The target is large ribosomal subunit protein uL23 from the Bacteroidota/Chlorobiota group: MKTILKKPVITEKATAMNENGVYVFIVDKKATKAEIKTAVEKMYEDQGAKVAKVRTAIIFGKPKFRYLKTAITKGHTSTYKKAFVQLVEGSTIDIFDTEEA

The starting design is an antibody Fv, with its heavy (HC) and light (LC) chains each numbered sequentially: VH: EVQLQESGPSLVKPSQTLSLTCSVTGDSITSGTWSWIRKFPGNKLEYMGYIAYSGLTLYHPSLKSRISITRDTSKNQYYLQLNSVTTEDTATYYCARHPMDYWGQGTSVTVSS VL: DIVLTQSPATLSVTPGDSVSLSCRASQSLQRMLHWYQQKSHESPRLLIKYITNLMSGIPSRFSGSGSGTDFTLSINSVETEDFGMYFCQQTQNGLRTFGGGTKLEIK

Predicted structure:
């Protein structure tokens, strides 16, 4: 089974959005909004999750530098996709209580 | 199998800081959310707070000024500090992982002169 | 905050009796209401998740029901190993809370 949802984003900013029914996930970079909706509703089926809409954003890698005796090496942080999942009014999920599929 | 074990002092004097350790085996504390819960004499349970894999913490409002939950990922341990304790903090303290089907054995703490 | 009120505080019964334990929420809950059992000298044990979902290994004499603000844990034909504390818990918001508990004791 393809893993569409990688992990919930649990930061101060992201958890503040939960108050408005928006839940943030790291998802597969190739995942479509439809696939993300289906995956969220399946993962939280026992909680009665219903998704109204999904918004996505690609977070591009940023430069970073390392200092070596002979060179400065340059790389990038990983590129990843965030999903902002808006649940239907009255629907909530507990992102900390995940059932094994 | 995930296992959690609480450790720390069983007796603390009023006004001191209670410090407890939860040692975790069978899973990494960087993959999940880790909680402290206590049970008072009289059998009431209180959810004290958590530390998530990101390091984000959430605390019960009544404890927010006194509580700190921290971790050491290299030791696979997380910690409770409760400042300025009183006899009302006498309880059995549990650590637990989400989902809430993984609990430690509990450690009894008495706050007394 | 969501407050959970359990009643009765203590329930004295004879083995073989059937009982119902009440949990009332100060706000309407979706499915985020769970039941725990705690026997003497043991850690809490999750019995039922999401109002009705019996956890693996829990006897079928336990069941849960309810919606909105009113929830019930039922035990058909109480057995001697069932005596102890029972707690409801809500997980609907970021702060989890427990009810005050019901002590199930032998009459």
């Amino acid at each position: 089974m393809k893993t569409i949802l990688k992990k919930p984003v649990i930061t101060e900013k992201a958890t503040a959005m939960n108050e408005n029914g928006v839940y943030v996930f790291i998802v597969d970079k190739k995942a479509t909004k439809a696939e993300i909706k289906t995956a969220v509703e399946k993962m939280y089926e026992d909680q009665g999750a219903k998704v109204a809409k999904v918004r996505t954003a690609i977070i591009f890698g940023k430069p970073k530098f390392r200092y070596l005796k002979t060179a400065i090496t340059k790389g990038h942080t990983s590129t990843y996709k965030k999903a902002f999942v808006q649940l239907v009014e009255g629907s909530t999920i507990d992102i900390f209580d995940t059932e094994e599929a | 199998e995930v296992q959690l074990q609480e450790s720390g002092p069983s007796l603390v004097k009023p006004s001191q800081t209670l410090s407890l350790t939860c040692s975790v085996t069978g899973d990494s504390i960087t993959s999940g959310t880790w909680s402290w819960i206590r049970k008072f004499p009289g059998n009431k349970l209180e959810y004290m707070g958590y530390i998530a894999y990101s390091g984000l913490t959430l605390y019960h409002p009544s404890l927010k000024s006194r509580i700190s939950i921290t971790r050491d990922t290299s030791k696979n341990q997380y910690y409770l500090q409760l400042n300025s304790v009183t006899t009302e903090d006498t309880a059995t303290y549990y650590c637990a992982r989400h989902p809430m089907d993984y609990w430690g054995q509990g450690t009894s703490v008495t706050v007394s002169s | 905050d969501i407050v959970l009120t359990q009643s009765p505080a203590t329930l004295s019964v004879t083995p073989g009796d059937s009982v119902s334990l009440s949990c009332r929420a100060s706000q309407s809950l979706q499915r985020m209401l769970h039941w725990y059992q705690q026997k003497s000298h043991e850690s809490p044990r999750l019995l039922i998740k999401y109002i009705t979902n019996l956890m693996s290994g829990i006897p079928s004499r336990f069941s849960g029901s309810g919606s909105g603000t009113d929830f019930t844990l039922s035990i058909n034909s109480v057995e001697t190993e069932d005596f102890g504390m029972y707690f409801c818990q809500q997980t609907q918001n970021g702060l989890r809370t427990f009810g005050g508990g019901t002590k199930l004791e032998i009459k």

All structures and binding outcomes here come from computation, not measurement.

The first variant has alanine in place of HC Ser54 and asparagine in place of LC Gln30. On the target, the serine hydrogen-bonds to the Ile10 backbone, while the glutamine bonds to Gln47 and Thr92 and lies against Ser91. The pair pushes predicted binding downward, and the start remains the working design. No reliable pose emerges. Alanine lacks serine's hydroxyl and asparagine has less reach than glutamine, but their effects cannot be separated.

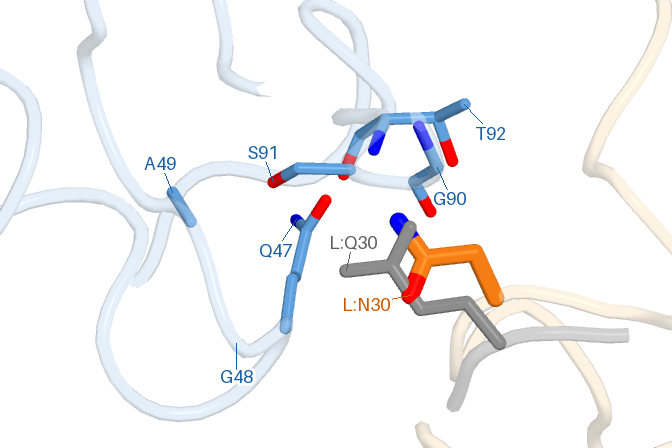
Asparagine in place of LC Gln30, overlaid on the earlier pose near target Gln47, Ser91 and Thr92, with the old side chain gray, the new one orange and target residues blue. These views use one predicted model apiece and draw its polar contacts as dashes; the text counts only contacts that most of the models share.

Glutamine in place of HC Ala52 enlarges a residue that rests against target Ile10. The substitution weakens predicted binding and is dropped. The complex cannot be modelled with confidence, possibly because a long polar side chain does not fit where a methyl group meets the isoleucine.

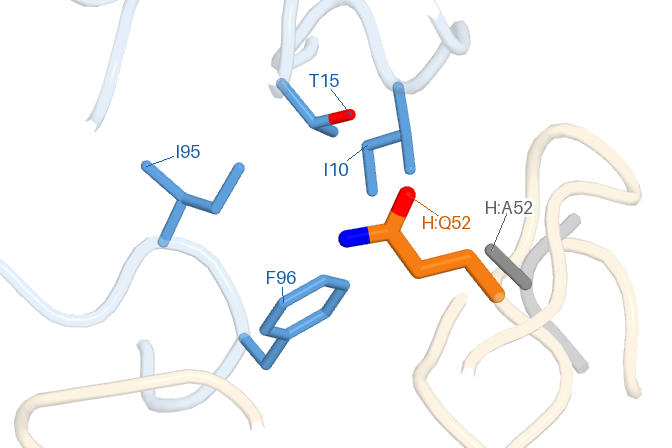
Glutamine in place of HC Ala52, overlaid on the earlier pose near target Ile10 and Phe96.

Next come tryptophan in place of LC Tyr50 and histidine in place of LC Asn53. The tyrosine lies against target Asp46 and Gln47 and hydrogen-bonds to Gln47 and Asp97, while the asparagine grazes Asp46. Against the working design, predicted binding is weaker, so neither is kept. The pose is uncertain, and either larger ring might crowd this polar patch.

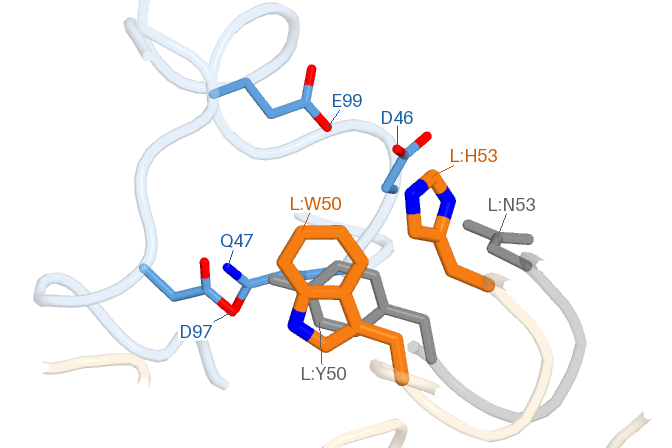
Tryptophan in place of LC Tyr50 and histidine in place of LC Asn53, near target Asp46, Gln47 and Asp97.

Proline in place of HC Tyr53 removes a ring that touches target Lys7 and Ile10, at a position that hydrogen-bonds to the Pro8 backbone. This drives predicted binding down and is discarded. No dependable pose results. Proline cannot donate a hydrogen bond or cover the same surface, and it may also distort CDR-H2.

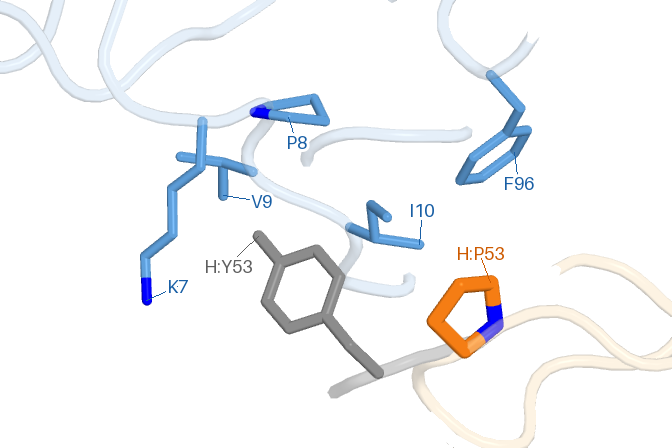
Proline in place of HC Tyr53, near target Lys7, Pro8 and Ile10.

Another variant has asparagine in place of both LC Gln30, which bonds to target Gln47 and Thr92, and LC Met32, which contacts Gln47 and Ile93. It has little effect on predicted binding and is not adopted. LC Asn30 keeps the backbone bonds and LC Asn32 bonds to Thr92, while contacts with Ser91, Ile93 and, from HC Tyr53, Lys7 disappear. Asparagine's tolerance at LC 30 here casts some suspicion on the HC serine's removal in the first variant.

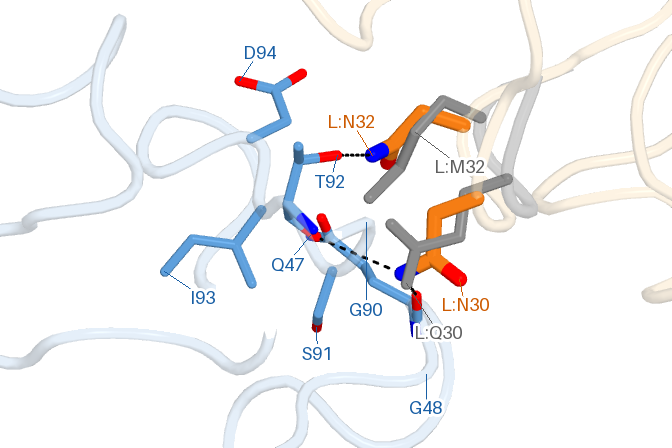
Asparagine in place of LC Gln30 and LC Met32, near target Gln47, Thr92 and Ile93.

Asparagine in place of HC Ser54, which bonds to the target's Ile10 backbone, is combined with arginine in place of HC Leu56, which covers Ile10, Thr11 and Glu12. Predicted binding is weaker than in the working design, and both are rejected. The model finds no convincing pose. Arginine could in principle pair with Glu12, but altered packing or loss of the serine's bond may matter more.

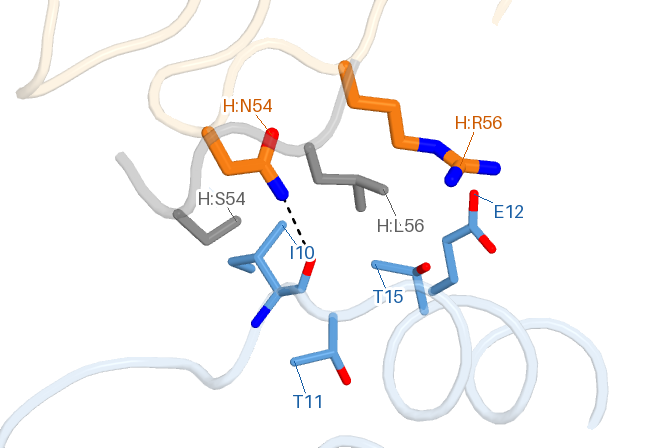
Asparagine in place of HC Ser54 and arginine in place of HC Leu56, near target Ile10, Thr11 and Glu12.

Arginine in place of HC Ser54 changes that same partner of the Ile10 backbone on its own. It pushes predicted binding downward and is not retained. The placement is again unreliable. With smaller and larger replacements all occurring in weaker variants, the site probably suits a compact hydroxyl close to the target backbone.

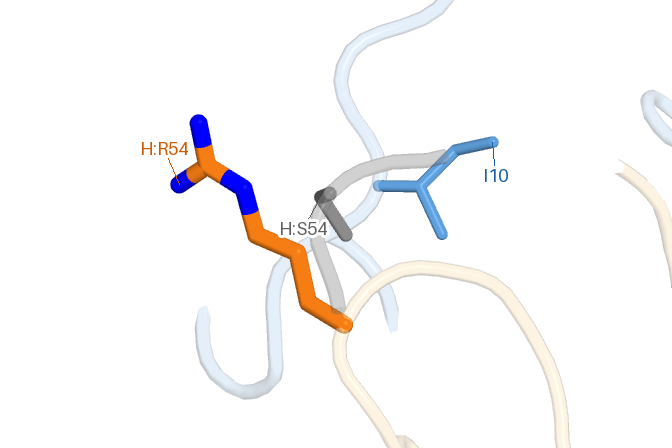
Arginine in place of HC Ser54, beside target Ile10.

Tryptophan in place of HC Thr33, which touches target Phe96, comes with serine in place of LC Gln30, the partner of Gln47, Ser91 and Thr92. The pair leaves predicted binding about the same, and the working design stands. The tryptophan reaches both Ile10 and Phe96, but HC His98 loses Phe96 and the serine only brushes Gly90 and Thr92. Gains and losses may cancel, or these contacts may matter little.

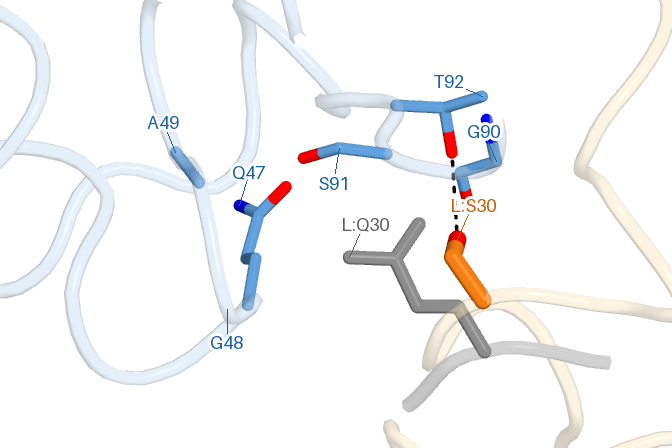
Serine in place of LC Gln30, near target Gln47, Gly90 and Thr92.

Leucine in place of LC Gln30 and lysine in place of LC Tyr50 alter residues that hydrogen-bond to target Gln47 and, respectively, Thr92 and Asp97. Relative to the working design, the variant is predicted to be weaker and is set aside. It has no trustworthy pose. Leucine's side chain cannot hydrogen-bond, and the lysine's charge does not rescue the pair despite nearby aspartates, though which substitution is responsible is unresolved.

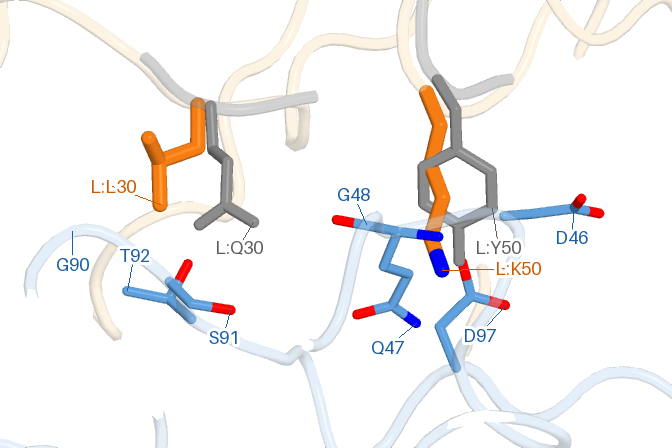
Leucine in place of LC Gln30 and lysine in place of LC Tyr50, overlaid on the earlier pose near target Asp46, Gln47, Thr92 and Asp97.

Asparagine in place of LC Tyr50 removes the ring that spans target Asp46, Gln47 and Asp97. This moves predicted binding essentially nowhere, so the tyrosine stays. The asparagine touches and hydrogen-bonds to Asp46 instead. The new bond may compensate, and an aromatic ring appears unnecessary here.

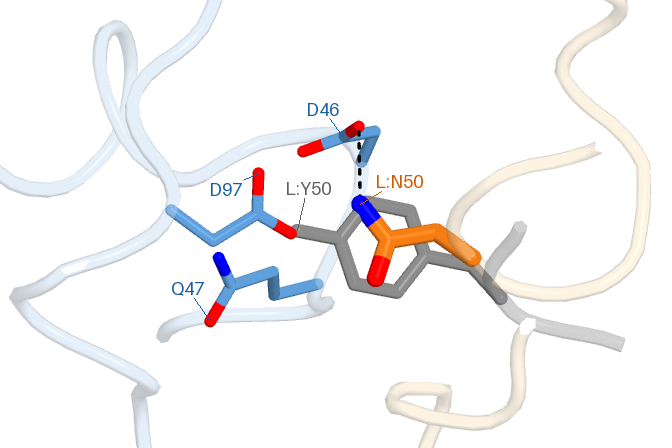
Asparagine in place of LC Tyr50, near target Asp46, Gln47 and Asp97.

Asparagine in place of LC Met32, now alone, shortens the side chain lying on target Gln47 and Ile93. It has no clear effect on predicted binding and is not carried forward. The asparagine makes only glancing contact with Gln47 and Thr92, suggesting that methionine's packing contributes little.

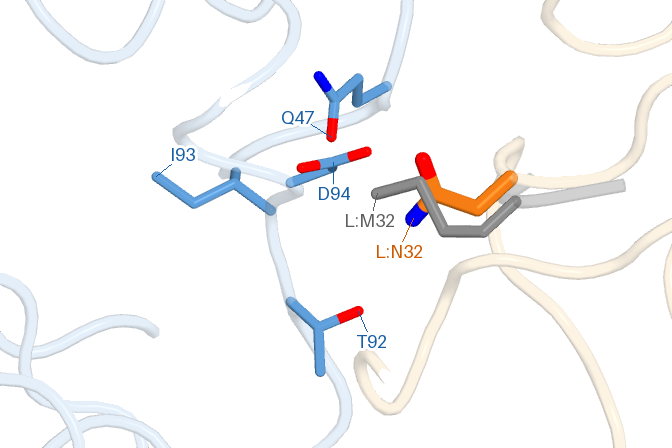
Asparagine in place of LC Met32, near target Gln47, Thr92 and Ile93.

Isoleucine in place of LC Arg31 changes a residue that bonds to the target's Asp46 backbone and lies along Gln47. Predicted binding is weaker than the working design's, and arginine is retained. No credible pose is found. A short nonpolar side chain probably cannot replace a long, positively charged hydrogen-bond donor beside this acidic site.

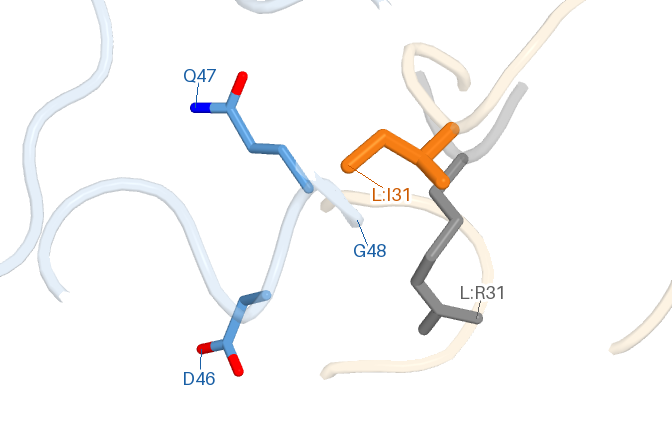
Isoleucine in place of LC Arg31, overlaid on the earlier pose near target Asp46 and Gln47.

Methionine in place of HC Tyr53 and glycine in place of LC Tyr50 remove the rings facing target Lys7, Pro8 and Ile10 on one side and Asp46, Gln47 and Asp97 on the other. Together they send predicted binding downward and are dropped. The pose is left undetermined. Lost packing and hydrogen bonding at either site could be the cause.

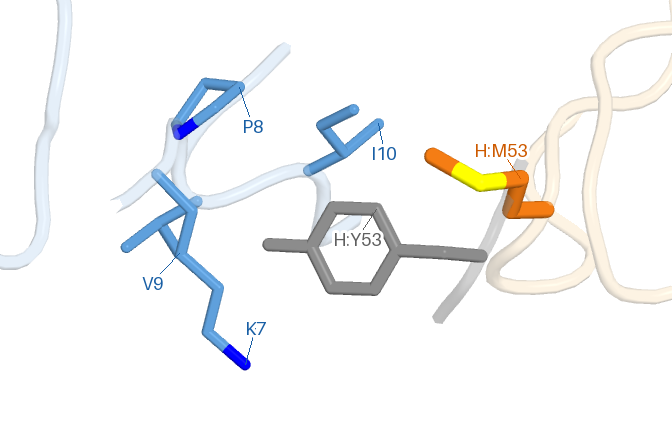
Methionine in place of HC Tyr53, near target Lys7, Pro8 and Ile10.

Leucine in place of LC Met32 puts a branched side chain at the contact with target Gln47 and Ile93. It greatly improves predicted binding, and this variant becomes the working design. Leucine keeps those neighbors and adds Asp94, while HC Ser54 now also packs against Ile10. Since asparagine here is neutral, the gain probably reflects a snugger nonpolar fit from a side chain less flexible than methionine.

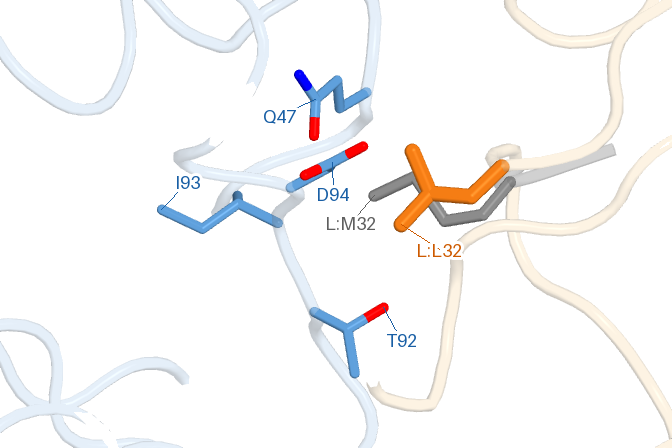
Leucine in place of LC Met32, near target Gln47, Ile93 and Asp94.

Isoleucine in place of HC Thr33, which touches target Phe96, is paired with glycine in place of HC Leu58, which has no stable target contact. Against the working design, predicted binding is far stronger, and both substitutions are carried forward. The isoleucine bridges Ile10 and Phe96, although HC Ser54 loses its packing on Ile10 and HC Leu56 a contact with Thr15. A nonpolar side chain plausibly suits that greasy surface, but the glycine, still out of contact, could act through the loop's shape, so the credit is unassigned.

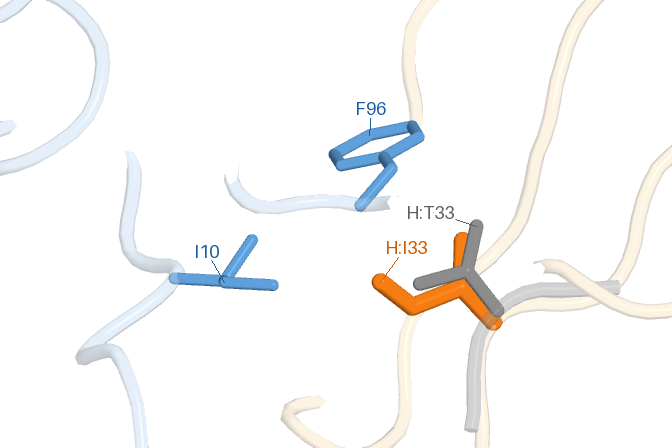
Isoleucine in place of HC Thr33, near target Ile10 and Phe96.

Arginine in place of LC Lys49, a framework residue salt-bridged to target Asp97, accompanies methionine in place of LC Tyr50, which contacts Asp46, Gln47 and Asp97. The pair barely shifts predicted binding and is not kept. Arginine bridges to both aspartates, and methionine lies against the tyrosine's former partners. The added salt bridge may be offset by the loss of the tyrosine's hydrogen bonds and of one from LC Asn53 to Asp46.

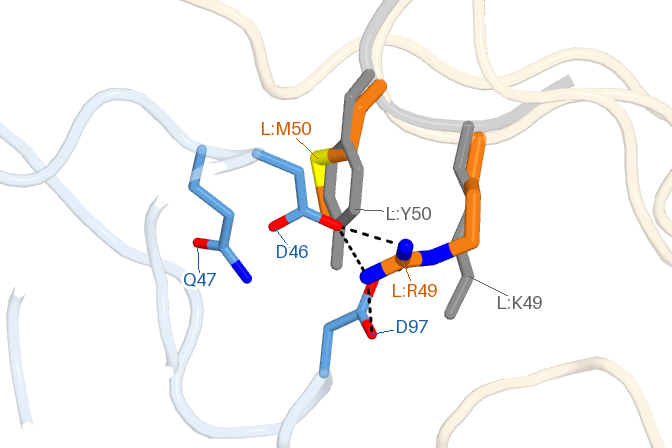
Arginine in place of LC Lys49 and methionine in place of LC Tyr50, near target Asp46, Gln47 and Asp97.

Valine in place of HC Ile33 trims the side chain touching target Ile10 and Phe96. It has no appreciable effect on predicted binding, and isoleucine stays. Valine keeps only Phe96, while HC Tyr53 gains a bond to the Ile10 backbone and LC Leu32 a contact with Thr92. Reaching Ile10 from this position therefore seems dispensable.

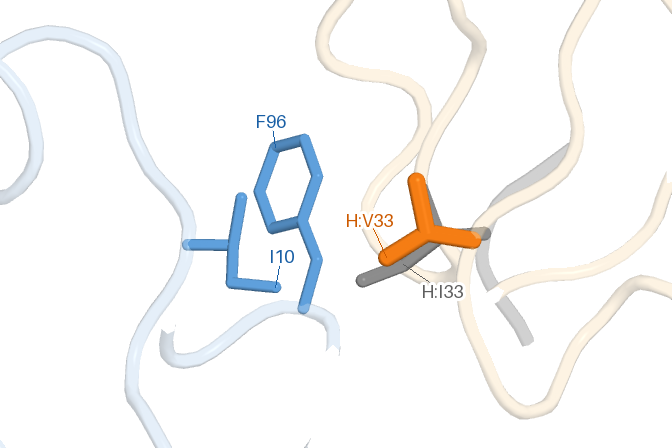
Valine in place of HC Ile33, near target Ile10 and Phe96.

Arginine in place of HC Tyr53 changes the residue that bonds to the target's Pro8 backbone and rests on Ile10. Compared with the working design, predicted binding is weaker, and the substitution is rejected. Arginine preserves the Pro8 bond and forms a salt bridge with target Glu100, but loses Ile10. The ring's packing probably outweighs an exposed charge pair, consistent with the weaker proline and methionine variants.

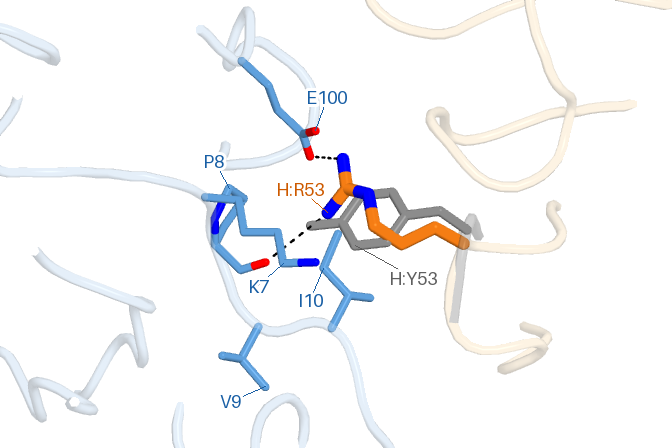
Arginine in place of HC Tyr53, near target Pro8, Ile10 and Glu100.

The best design carries LC Leu32, HC Ile33 and HC Gly58, has a confidently modelled interface, and is predicted to bind far more strongly than the start: VH: EVQLQESGPSLVKPSQTLSLTCSVTGDSITSGIWSWIRKFPGNKLEYMGYIAYSGLTGYHPSLKSRISITRDTSKNQYYLQLNSVTTEDTATYYCARHPMDYWGQGTSVTVSS VL: DIVLTQSPATLSVTPGDSVSLSCRASQSLQRLLHWYQQKSHESPRLLIKYITNLMSGIPSRFSGSGSGTDFTLSINSVETEDFGMYFCQQTQNGLRTFGGGTKLEIK

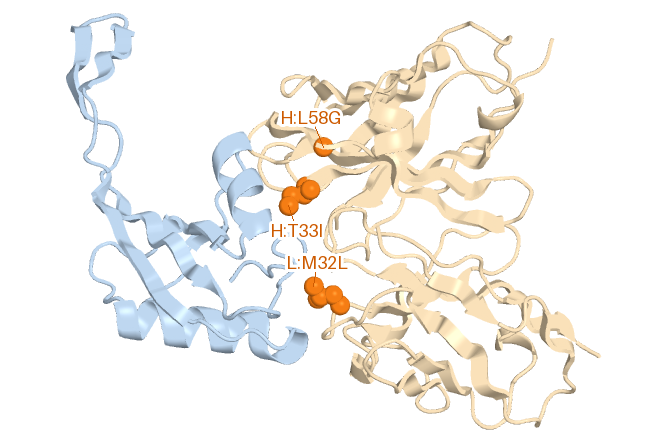
The final complex, with the target pale blue, the binder pale orange and side chains that differ from the start as orange spheres.

The predictions favor close nonpolar packing on target Ile10, Ile93 and Phe96. Leucine at LC 32, against Gln47, Ile93 and Asp94, is the clearest single gain. Isoleucine or valine suits HC 33 over Phe96, at least alongside HC Gly58, while HC Tyr50, HC His98 and LC Arg96 also meet that ring. Around Ile10, the favored residues are a small alanine at HC 52, tyrosine at HC 53, a backbone-bonding serine at HC 54 and leucine at HC 56, though the last is never varied alone.

The target's acidic face is met by positive charges and hydrogen-bond donors: LC Arg31 at the Asp46 backbone, LC Lys49 at Asp97 and LC Arg96 at Asp94, with LC Asn53 and LC Thr91 bonding to Asp46 and Asp94. LC 30 and LC 50 accept some substitutions, but without predicted gain. The predictions argue against long polar or charged side chains around Ile10, proline at HC 53, isoleucine at LC 31, and trading existing packing for an extra salt bridge.